Client: The target is a DUF429 domain-containing protein from Nitrososphaerota, with this sequence: MASAVGVDLAGSPRNWTGLCHLDELLGCEVAKVHGDEEIVDFIVERPPSIVAIDAPLTLPRGDRAGSMRECDRALRRMGLRPLPLTLRSMRLLTMRGIRLRERLEDLGFKVIEVFPTGAQKILGISTKRVERLREDLRRLGLKNLPMDVDGDILDAATCALIGILHLKGLCVEVGDPEEGVIVMPKRFK

The starting minibinder is: MESMTSEELFEEIFGREIPEEFKSNFIFSPEEVQILKDYVSDENLTDDEKDFFAFQLRSLDKR

Here is the predicted structure of the unmutated complex.
């Protein structure tokens, strides 16, 4: 049974992190939380097959002075420019993401890095308006998505959807496996 | 180099107003402004790629 939790991680626990559990029928359960303990509690209460996190989960390798991993450069060549890792907010997000991934892996979860805004572009769904994005996700099969959700929840739902698609073999891994990959849905023609 | 909002940064880099739906109150430090300018300066972006960059900047808003 394929289920996923999507995590729209904030760089600081002072800000809201969006969470979405998608079951095997794409039924949603959503939450917004602050701290890492709350994130882990949400995940362990209904353990998913996969956890998909919107945050860098690795650092650039090689001379380590760079702002981009190979996965970031690959996305850039696709016109999907993730923000540079040298921004202070991105560094904070990355360090939190790495710690959360390690903690979840220690608990036995499979964890992937996803880029929900890039995935939304590839899937041909709205990146602009919250209500349009909600409806697009519903048309893709998500059920029980609340009517008044915000963008953080919808990005978490997108992360969870990418996790489900990945388990079904409908994604590609972008980047260098030795440095880190981002899981993206396959392009449709 | 001065601190900038996303609106000011976008207009300075691309010479047009940021789309209304991507406006935010996030303020970038002078160092961050320079990082972001360097990050996009090496290619001619399409209008769609510029809008995607604007969306990325808004995602840094601490809602």
């Amino acid at each position: 049974m394929a289920s996923a939790v999507g995590v729209d991680l904030a760089g600081s626990p002072r800000n809201w992190t969006g969470l979405c559990h998608l079951d095997e029928l794409l039924g949603c359960e959503v939450a917004k939380v602050h701290g890492d303990e709350e994130i882990v509690d949400f995940i362990v209460e209904r353990p998913p097959s996969i956890v998909a996190i919107d945050a860098p989960l690795t650092l650039p390798r090689g001379d380590r002075a760079g702002s981009m991993r190979e996965c970031d450069r690959a996305l850039r060549r696709m016109g999907l420019r993730p923000l540079p890792l040298t921004l202070r907010s991105m560094r904070l997000l990355t360090m939190r993401g790495i710690r959360l991934r390690e903690r979840l892996e220690d608990l036995g979860f499979k964890v992937i890095e996803v880029f929900p805004t890039g995935a939304q572009k590839i899937l041909g769904i709205s990146t602009k308006r919250v209500e349009r994005l909600r409806e697009d996700l519903r048309r893709l099969g998500l059920k029980n998505l609340p009517m008044d959700v915000d963008g953080d929840i919808l990005d978490a739902a997108t992360c969870a959807l990418i996790g489900i698609l990945h388990l079904k073999g409908l994604c590609v891994e972008v980047g260098d496996p030795e440095e880190g990959v981002i899981v993206m849905p396959k392009r449709f023609k | 180099m001065e601190s900038m909002t996303s609106e000011e940064l976008f207009e300075e880099i691309f010479g047009r107003e940021i789309p209304e739906e991507f406006k935010s109150n996030f303020i970038f430090s002078p160092e961050e402004v320079q990082i972001l300018k360097d990050y996009v300066s090496d290619e001619n972006l399409t209008d769609d790629e510029k809008d995607f960059f604007a969306f990325q900047l808004r995602s840094l808003d601490k809602r």

Consultant: Every structure and effect discussed here is a computed prediction, and none rests on a binding measurement.

Client: The first trial makes the binder replacements E32Q and D51V. E32 rests against target L87, while D51 only grazes target K128. What happens?

Consultant: Predicted affinity falls sharply, so the starting design remains the incumbent, the best so far. The variant has no reliable bound pose. Removing two negative charges may be costly against a site rich in arginine and lysine.

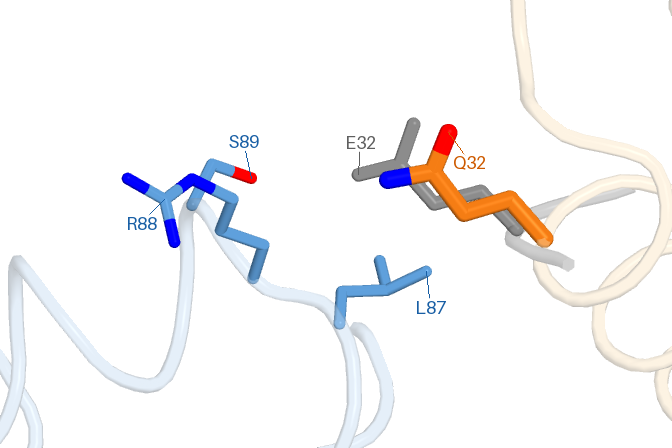
E32Q is overlaid on the earlier pose near target L87, R88 and S89, with the old side chain gray, the new one orange and target residues blue. Here and below, any dashes link polar atoms that lie close in one sampled model; a bond that most other predictions lack is treated as absent in the text.

Client: What about E32M with F55H? E32 touches target L87, and F55 lies against target T117.

Consultant: The pair is expected to reduce affinity and is dropped. Neither new side chain can be placed with confidence. Methionine removes a charge and histidine offers a smaller, more polar ring, and either could be responsible.

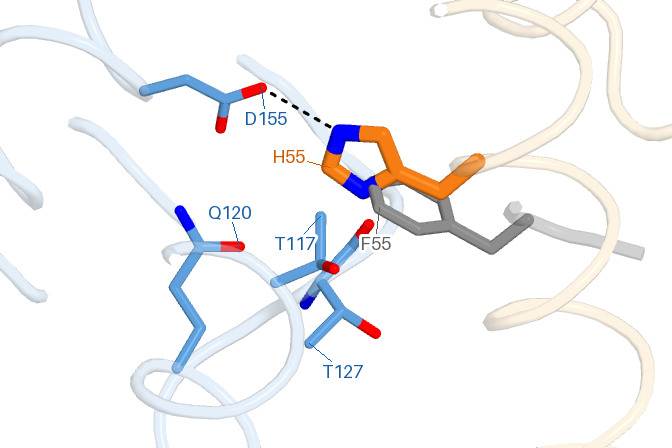
F55H is shown with target T117, Q120, T127 and D155.

Client: Next come E49I and Q56R. E49 contacts target G79, while Q56 sits against target L83 and F115 and hydrogen-bonds to T117.

Consultant: Predicted affinity falls steeply, and no dependable pose emerges. Arginine may be too long to keep glutamine's hydrogen bond, and it brings positive charge near target R81, though E49I could also contribute.

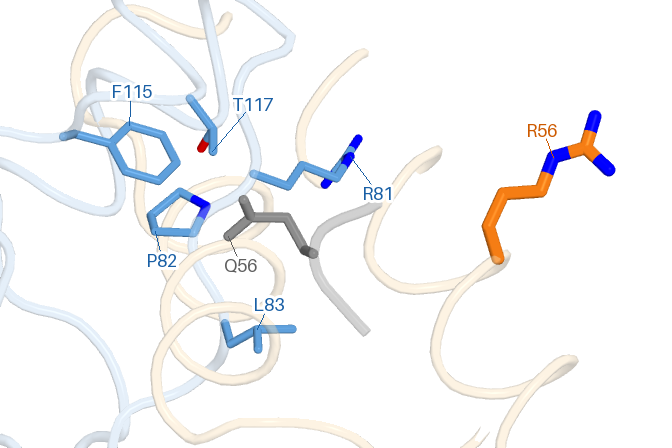
Q56R is overlaid on the earlier pose among target R81, L83, F115 and T117.

Client: And E49T with R63Q? E49 meets target G79, and R63, the binder's last residue, has no lasting contact.

Consultant: This is expected to reduce affinity greatly. The pose is uncertain, so contacts offer no explanation. Threonine, like isoleucine, branches near the backbone and might unsettle the binder's third helix, but neither is tested alone.

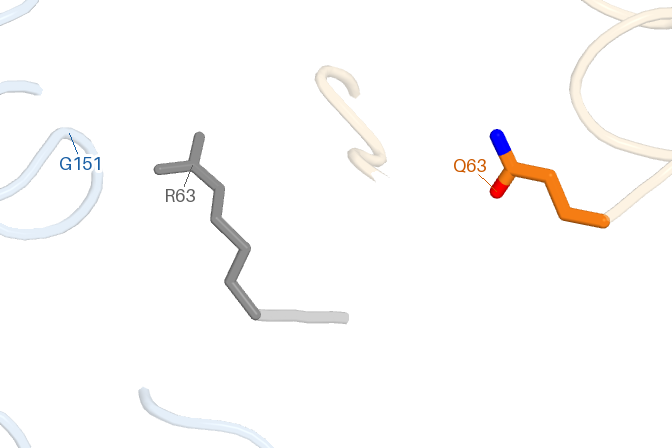
R63Q is overlaid on the earlier pose near target G151.

Client: How do E32N and F55T fare? The old residues touch target L87 and T117, respectively.

Consultant: There is a large fall in predicted affinity, with no trustworthy pose. Position 32 loses its charge, and threonine may be too short to reach the target from position 55. The two effects cannot be separated.

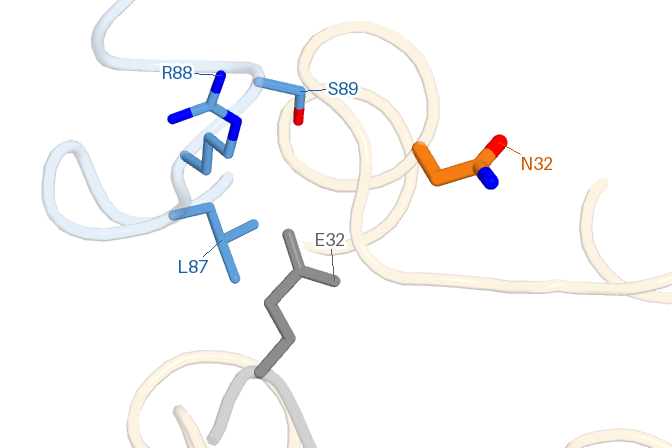
E32N is overlaid on the earlier pose beside target L87, R88 and S89.

Client: Now Y39D, Q56I and L60N. Y39, in the second helix, lies against target M68, P82 and P84, with hydrogen bonds to R76 and the P82 backbone. Q56 bonds to target T117, and both Q56 and L60 touch target L83.

Consultant: Predicted affinity falls heavily, and the binder cannot be placed reliably. Two hydrophobic side chains become small and polar, and Q56 loses its amide, which probably strips away both packing and hydrogen bonding.

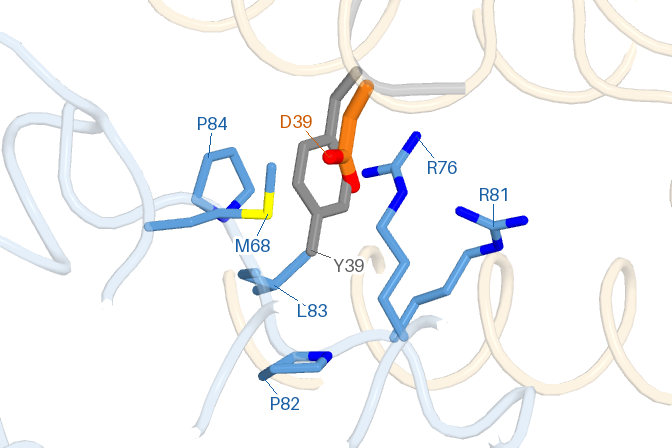
Y39D is overlaid on the earlier pose among target M68, R76, P82 and P84.

Client: What of E43W and R58K? E43, in a binder loop, forms a salt bridge with target R81, and R58 just brushes target K128.

Consultant: They are expected to reduce affinity, leaving the starting design as the incumbent. The new contacts are uncertain, but tryptophan cannot form that salt bridge, which is a plausible cause.

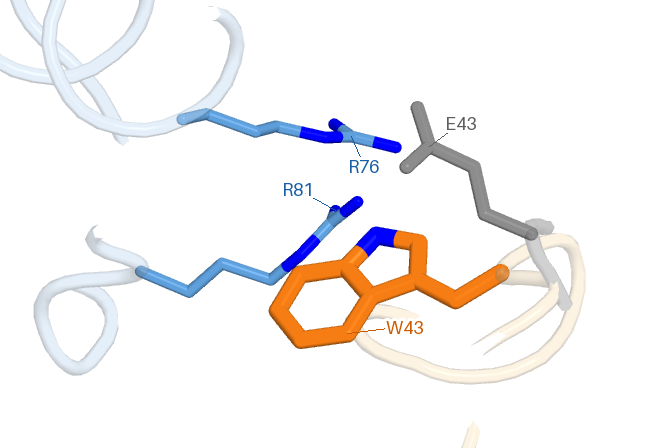
E43W is shown with target R76 and R81.

Client: In the same loop, a trial combines D42G and E43D. D42 has no stable partner on the target, while E43 pairs with target R81.

Consultant: Predicted affinity rises sharply, and this becomes the incumbent. G42 makes no lasting contact, but D43 bridges both target R76 and R81. Farther away, binder L60 gains a backbone hydrogen bond to target S89, and binder D61 bonds to target G11 and N15. The shorter acid seems to fit between the arginines, perhaps helped by glycine's flexibility, though neither replacement can take sole credit.

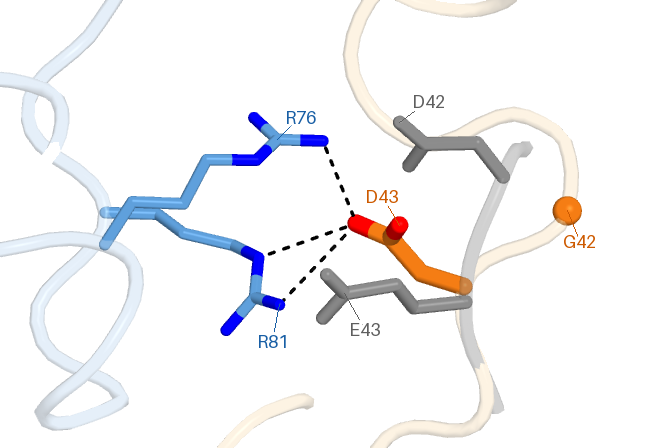
E43D and D42G are shown with target R76 and R81.

Client: From there, what do V40F, L45E and D61E do? V40 grazes target R76, L45 leans on target R81, and D61 touches target A10 besides bonding to G11 and N15.

Consultant: They are expected to reduce affinity greatly. F40 lies against target R81 and E45 forms a salt bridge with it, but E61 loses its hold. The bonds from binder L60 to target S89 and from binder K62 to target D8 also vanish. Losses along the binder's tail may outweigh the gains at R81.

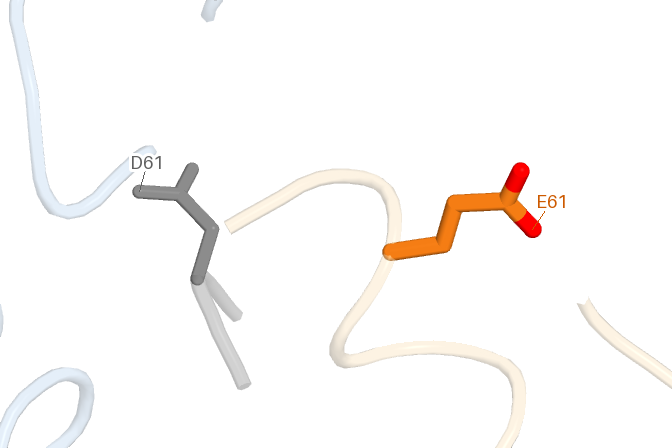
D61E is shown with the old binder overlaid on the new pose and no target residue close enough to draw.

Client: Next are F22Y and I35L. F22 rests on target K128, and I35 on target T86 and L87.

Consultant: Predicted affinity falls. Both new residues keep the same partners, so local contacts do not explain it. In the tail, K62 loses its hydrogen bond to the target D8 backbone, and R63 leaves target E113.

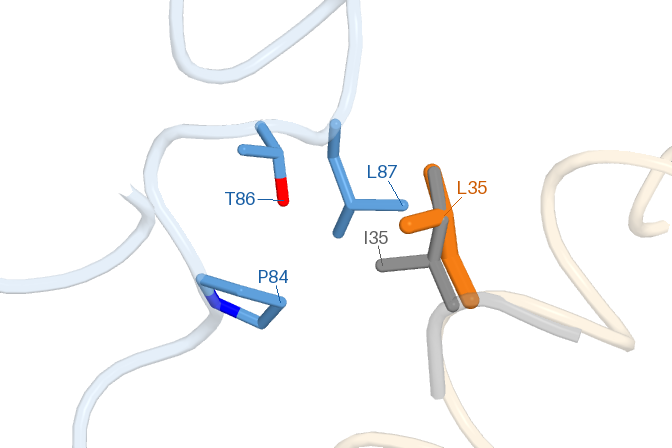
I35L is shown with target P84, T86 and L87.

Client: What about E32D with F55Q? E32 still touches target L87, and F55 target T117.

Consultant: This pair is expected to enhance affinity, and both replacements join the incumbent. D32 stays against target L87. Q55 keeps target T117 and also reaches T127, hydrogen-bonding to its backbone, although binder L60 and D61 lose their bonds to target S89, G11 and N15. Glutamine may offer a reach and geometry that histidine and threonine lack. Those earlier trials also remove the acid at 32, however, so the credit stays with the pair.

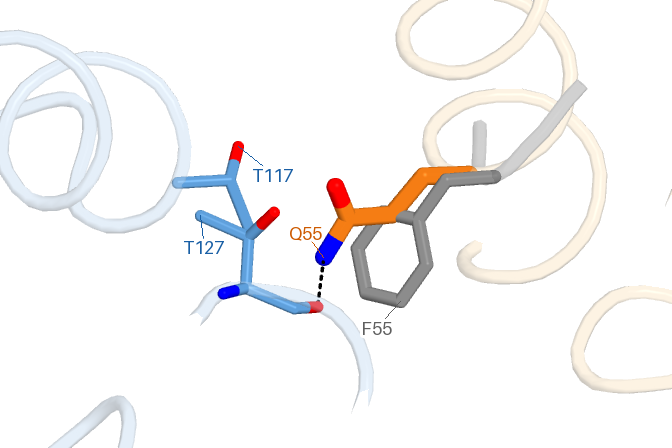
F55Q is shown with target T117 and T127.

Client: Then Y39L and L45K? Y39 covers target M68, P82 and P84 and bonds to the P82 backbone, while L45 touches target R81.

Consultant: Predicted affinity falls a long way, without a credible pose. Leucine is hydrophobic but lacks tyrosine's ring and hydroxyl, and lysine may be repelled by target R81.

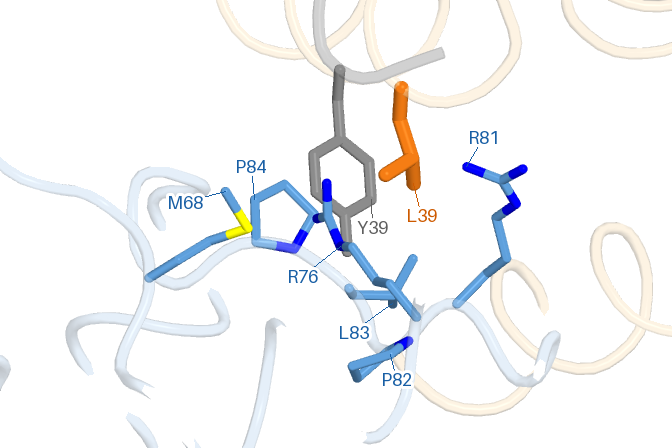
Y39L is shown with target M68, R76, R81, P82 and P84.

Client: Consider F52S and L60M. F52 nestles among target L80, R81, F115, T117, G118 and K121, and L60 contacts target L83.

Consultant: Together they are expected to reduce affinity. S52 hydrogen-bonds to the target R81 backbone, and M60 touches target L83 and S89. Binder F53 also meets target R81, and binder K62 pairs with target D8. These additions apparently cannot make up for the ring's broad packing.

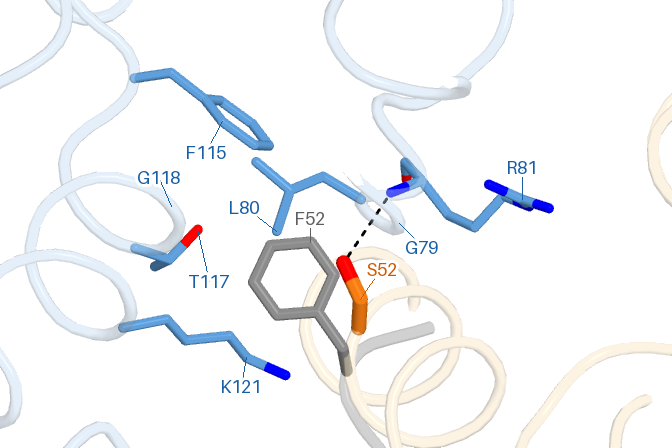
F52S is shown with target L80, R81, F115, T117, G118 and K121.

Client: How about F22Y with D43T? F22 lies on target K128, and D43 bridges target R76 and R81.

Consultant: Predicted affinity falls, and the incumbent stands. Y22 only skims target T127 and K128, and T43 hardly reaches the arginines. Losing the salt bridges is a likely cause, but F22Y also features in an earlier losing trial and may share the blame.

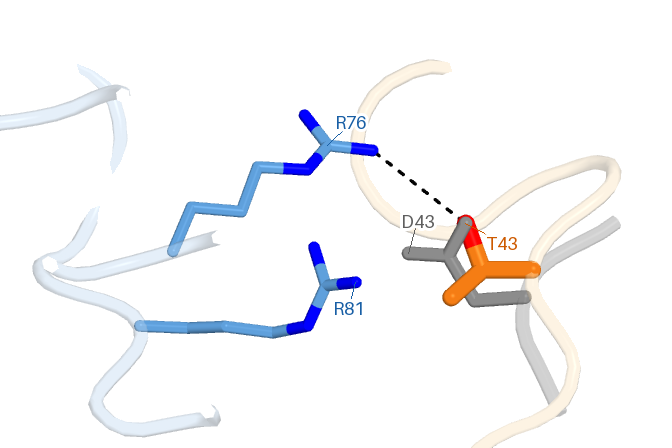
D43T is shown with target R76 and R81.

Client: And Y39I with E49M? Y39 sits on target M68, P82 and P84, and E49 on target G79.

Consultant: A steep fall in predicted affinity follows, and the pose is unresolved. As with aspartate and leucine, isoleucine probably cannot reproduce tyrosine's flat contact with the prolines or its hydrogen bond, though E49M also removes a charge.

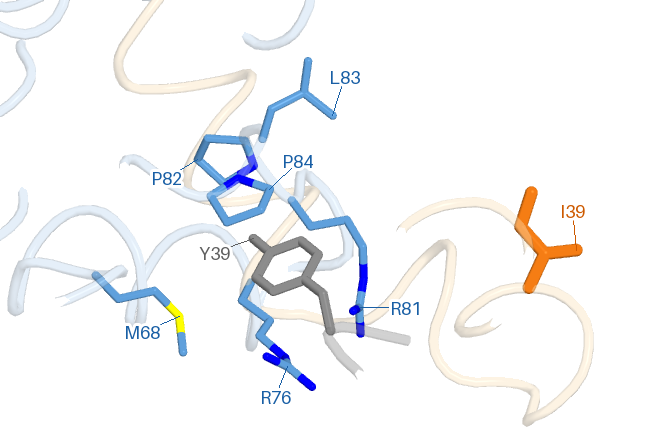
Y39I is overlaid on the earlier pose among target M68, R76, P82 and P84.

Client: Now D32N, L36Q and R63L. D32 touches target L87, and L36 target P84 and L87. In the incumbent, R63 contacts target A10 and L93, bonds through its backbone to G11 and N15, and forms a salt bridge with target D54.

Consultant: These are expected to reduce affinity severely, and no convincing pose remains. The lost acid, a polar group on a hydrophobic patch and the loss of arginine's salt bridge could each matter.

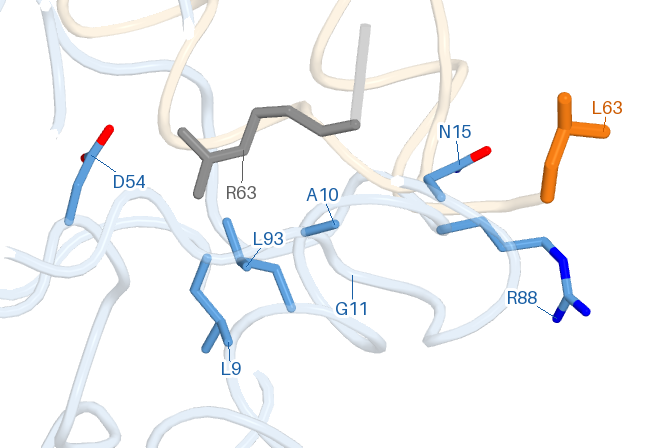
R63L is overlaid on the earlier pose near target A10, G11, N15, D54 and L93.

Client: What do F26L, S41K and N44D do? All lie in binder loops. F26 grazes target S89, and the others have no persistent contact.

Consultant: Predicted affinity rises, so all three enter the incumbent. None of the new residues holds a steady contact, but binder Y39 now touches target L83, while binder K62 gains a salt bridge with target D8 and packing against A10. The effect seems indirect, and the contacts do not reveal which replacement causes it.

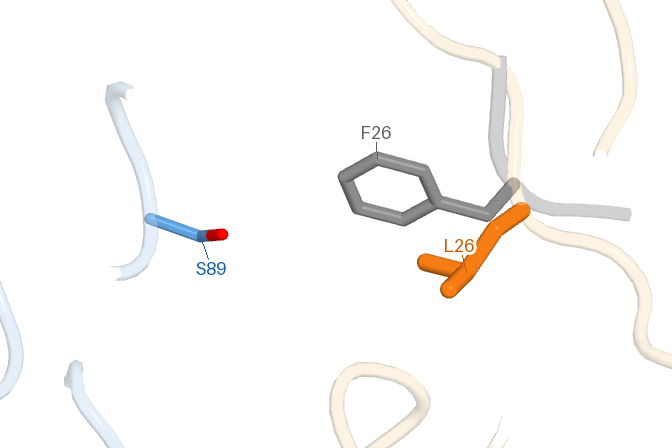
F26L is shown with target S89.

Client: What about F22D and F52Y? F22 contacts target K128, and F52 sits among target L80, F115, T117, G118 and K121.

Consultant: Predicted affinity falls sharply, and the binder shifts its pose. D22 has no stable contact, and Y52 merely brushes target R81. Binder D32 loses a hydrogen bond to the target R88 backbone, and Y39 and Q55 lose their packing against target L83 and T117. There may be no room for a hydroxyl at 52, though losing the ring at 22 could contribute.

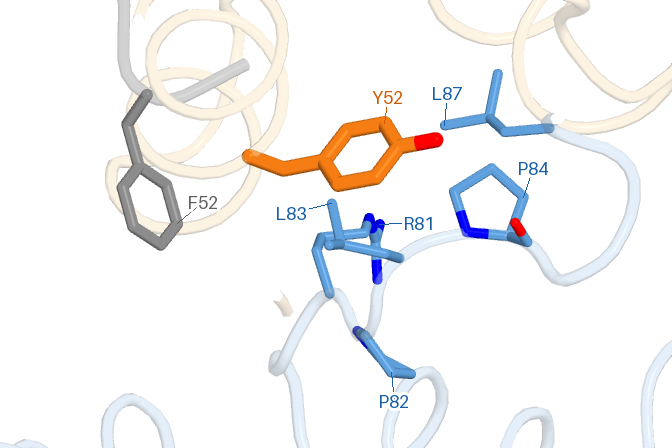
F52Y is shown near target R81, P82, L83, P84 and L87, with the old binder overlaid on the new pose.

Client: Which design is best overall?

Consultant: The incumbent carrying F26L, E32D, S41K, D42G, E43D, N44D and F55Q. Its predicted affinity is far above the starting design's, and its interface is modelled with confidence. Its sequence is: MESMTSEELFEEIFGREIPEEFKSNLIFSPEDVQILKDYVKGDDLTDDEKDFFAQQLRSLDKR

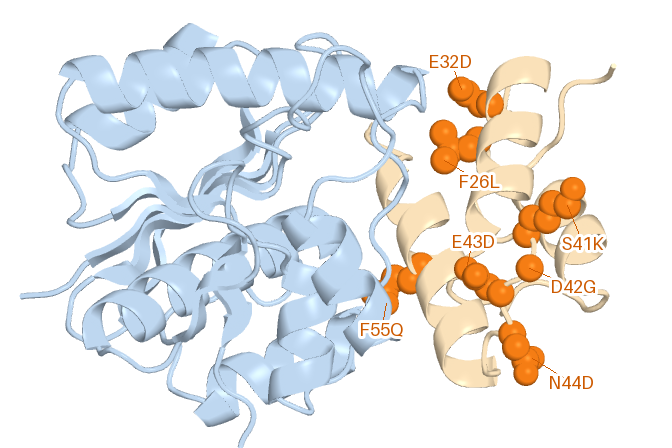
The final complex shows the target in pale blue and the binder in pale orange, with side chains that differ from the start as orange spheres.

Client: So what does this target want from a binder?

Consultant: The predictions favor a hydrophobic center. Binder Y39 covers target M68, P82 and P84, while binder F52 fits against target L80, F115 and their neighbors. Binder I35, L36 and L60 supply aliphatic packing along the target loop from L83 to L87, and F22 rests on target K128.

Around that center, they favor well-placed polar groups: aspartate at 43 for target R76 and R81, aspartate at 32 beside target L87 and R88, and glutamines at 55 and 56 for the target T127 backbone and T117. In the tail, binder K62 pairs with target D8 and D152.

They disfavor replacing Y39, shrinking F52 or adding a hydroxyl to it, altering F22 or Q56, making L36 or L60 polar, and removing the acids at 32, 43 and 49. Since every trial combines replacements, these preferences for single positions remain inferences.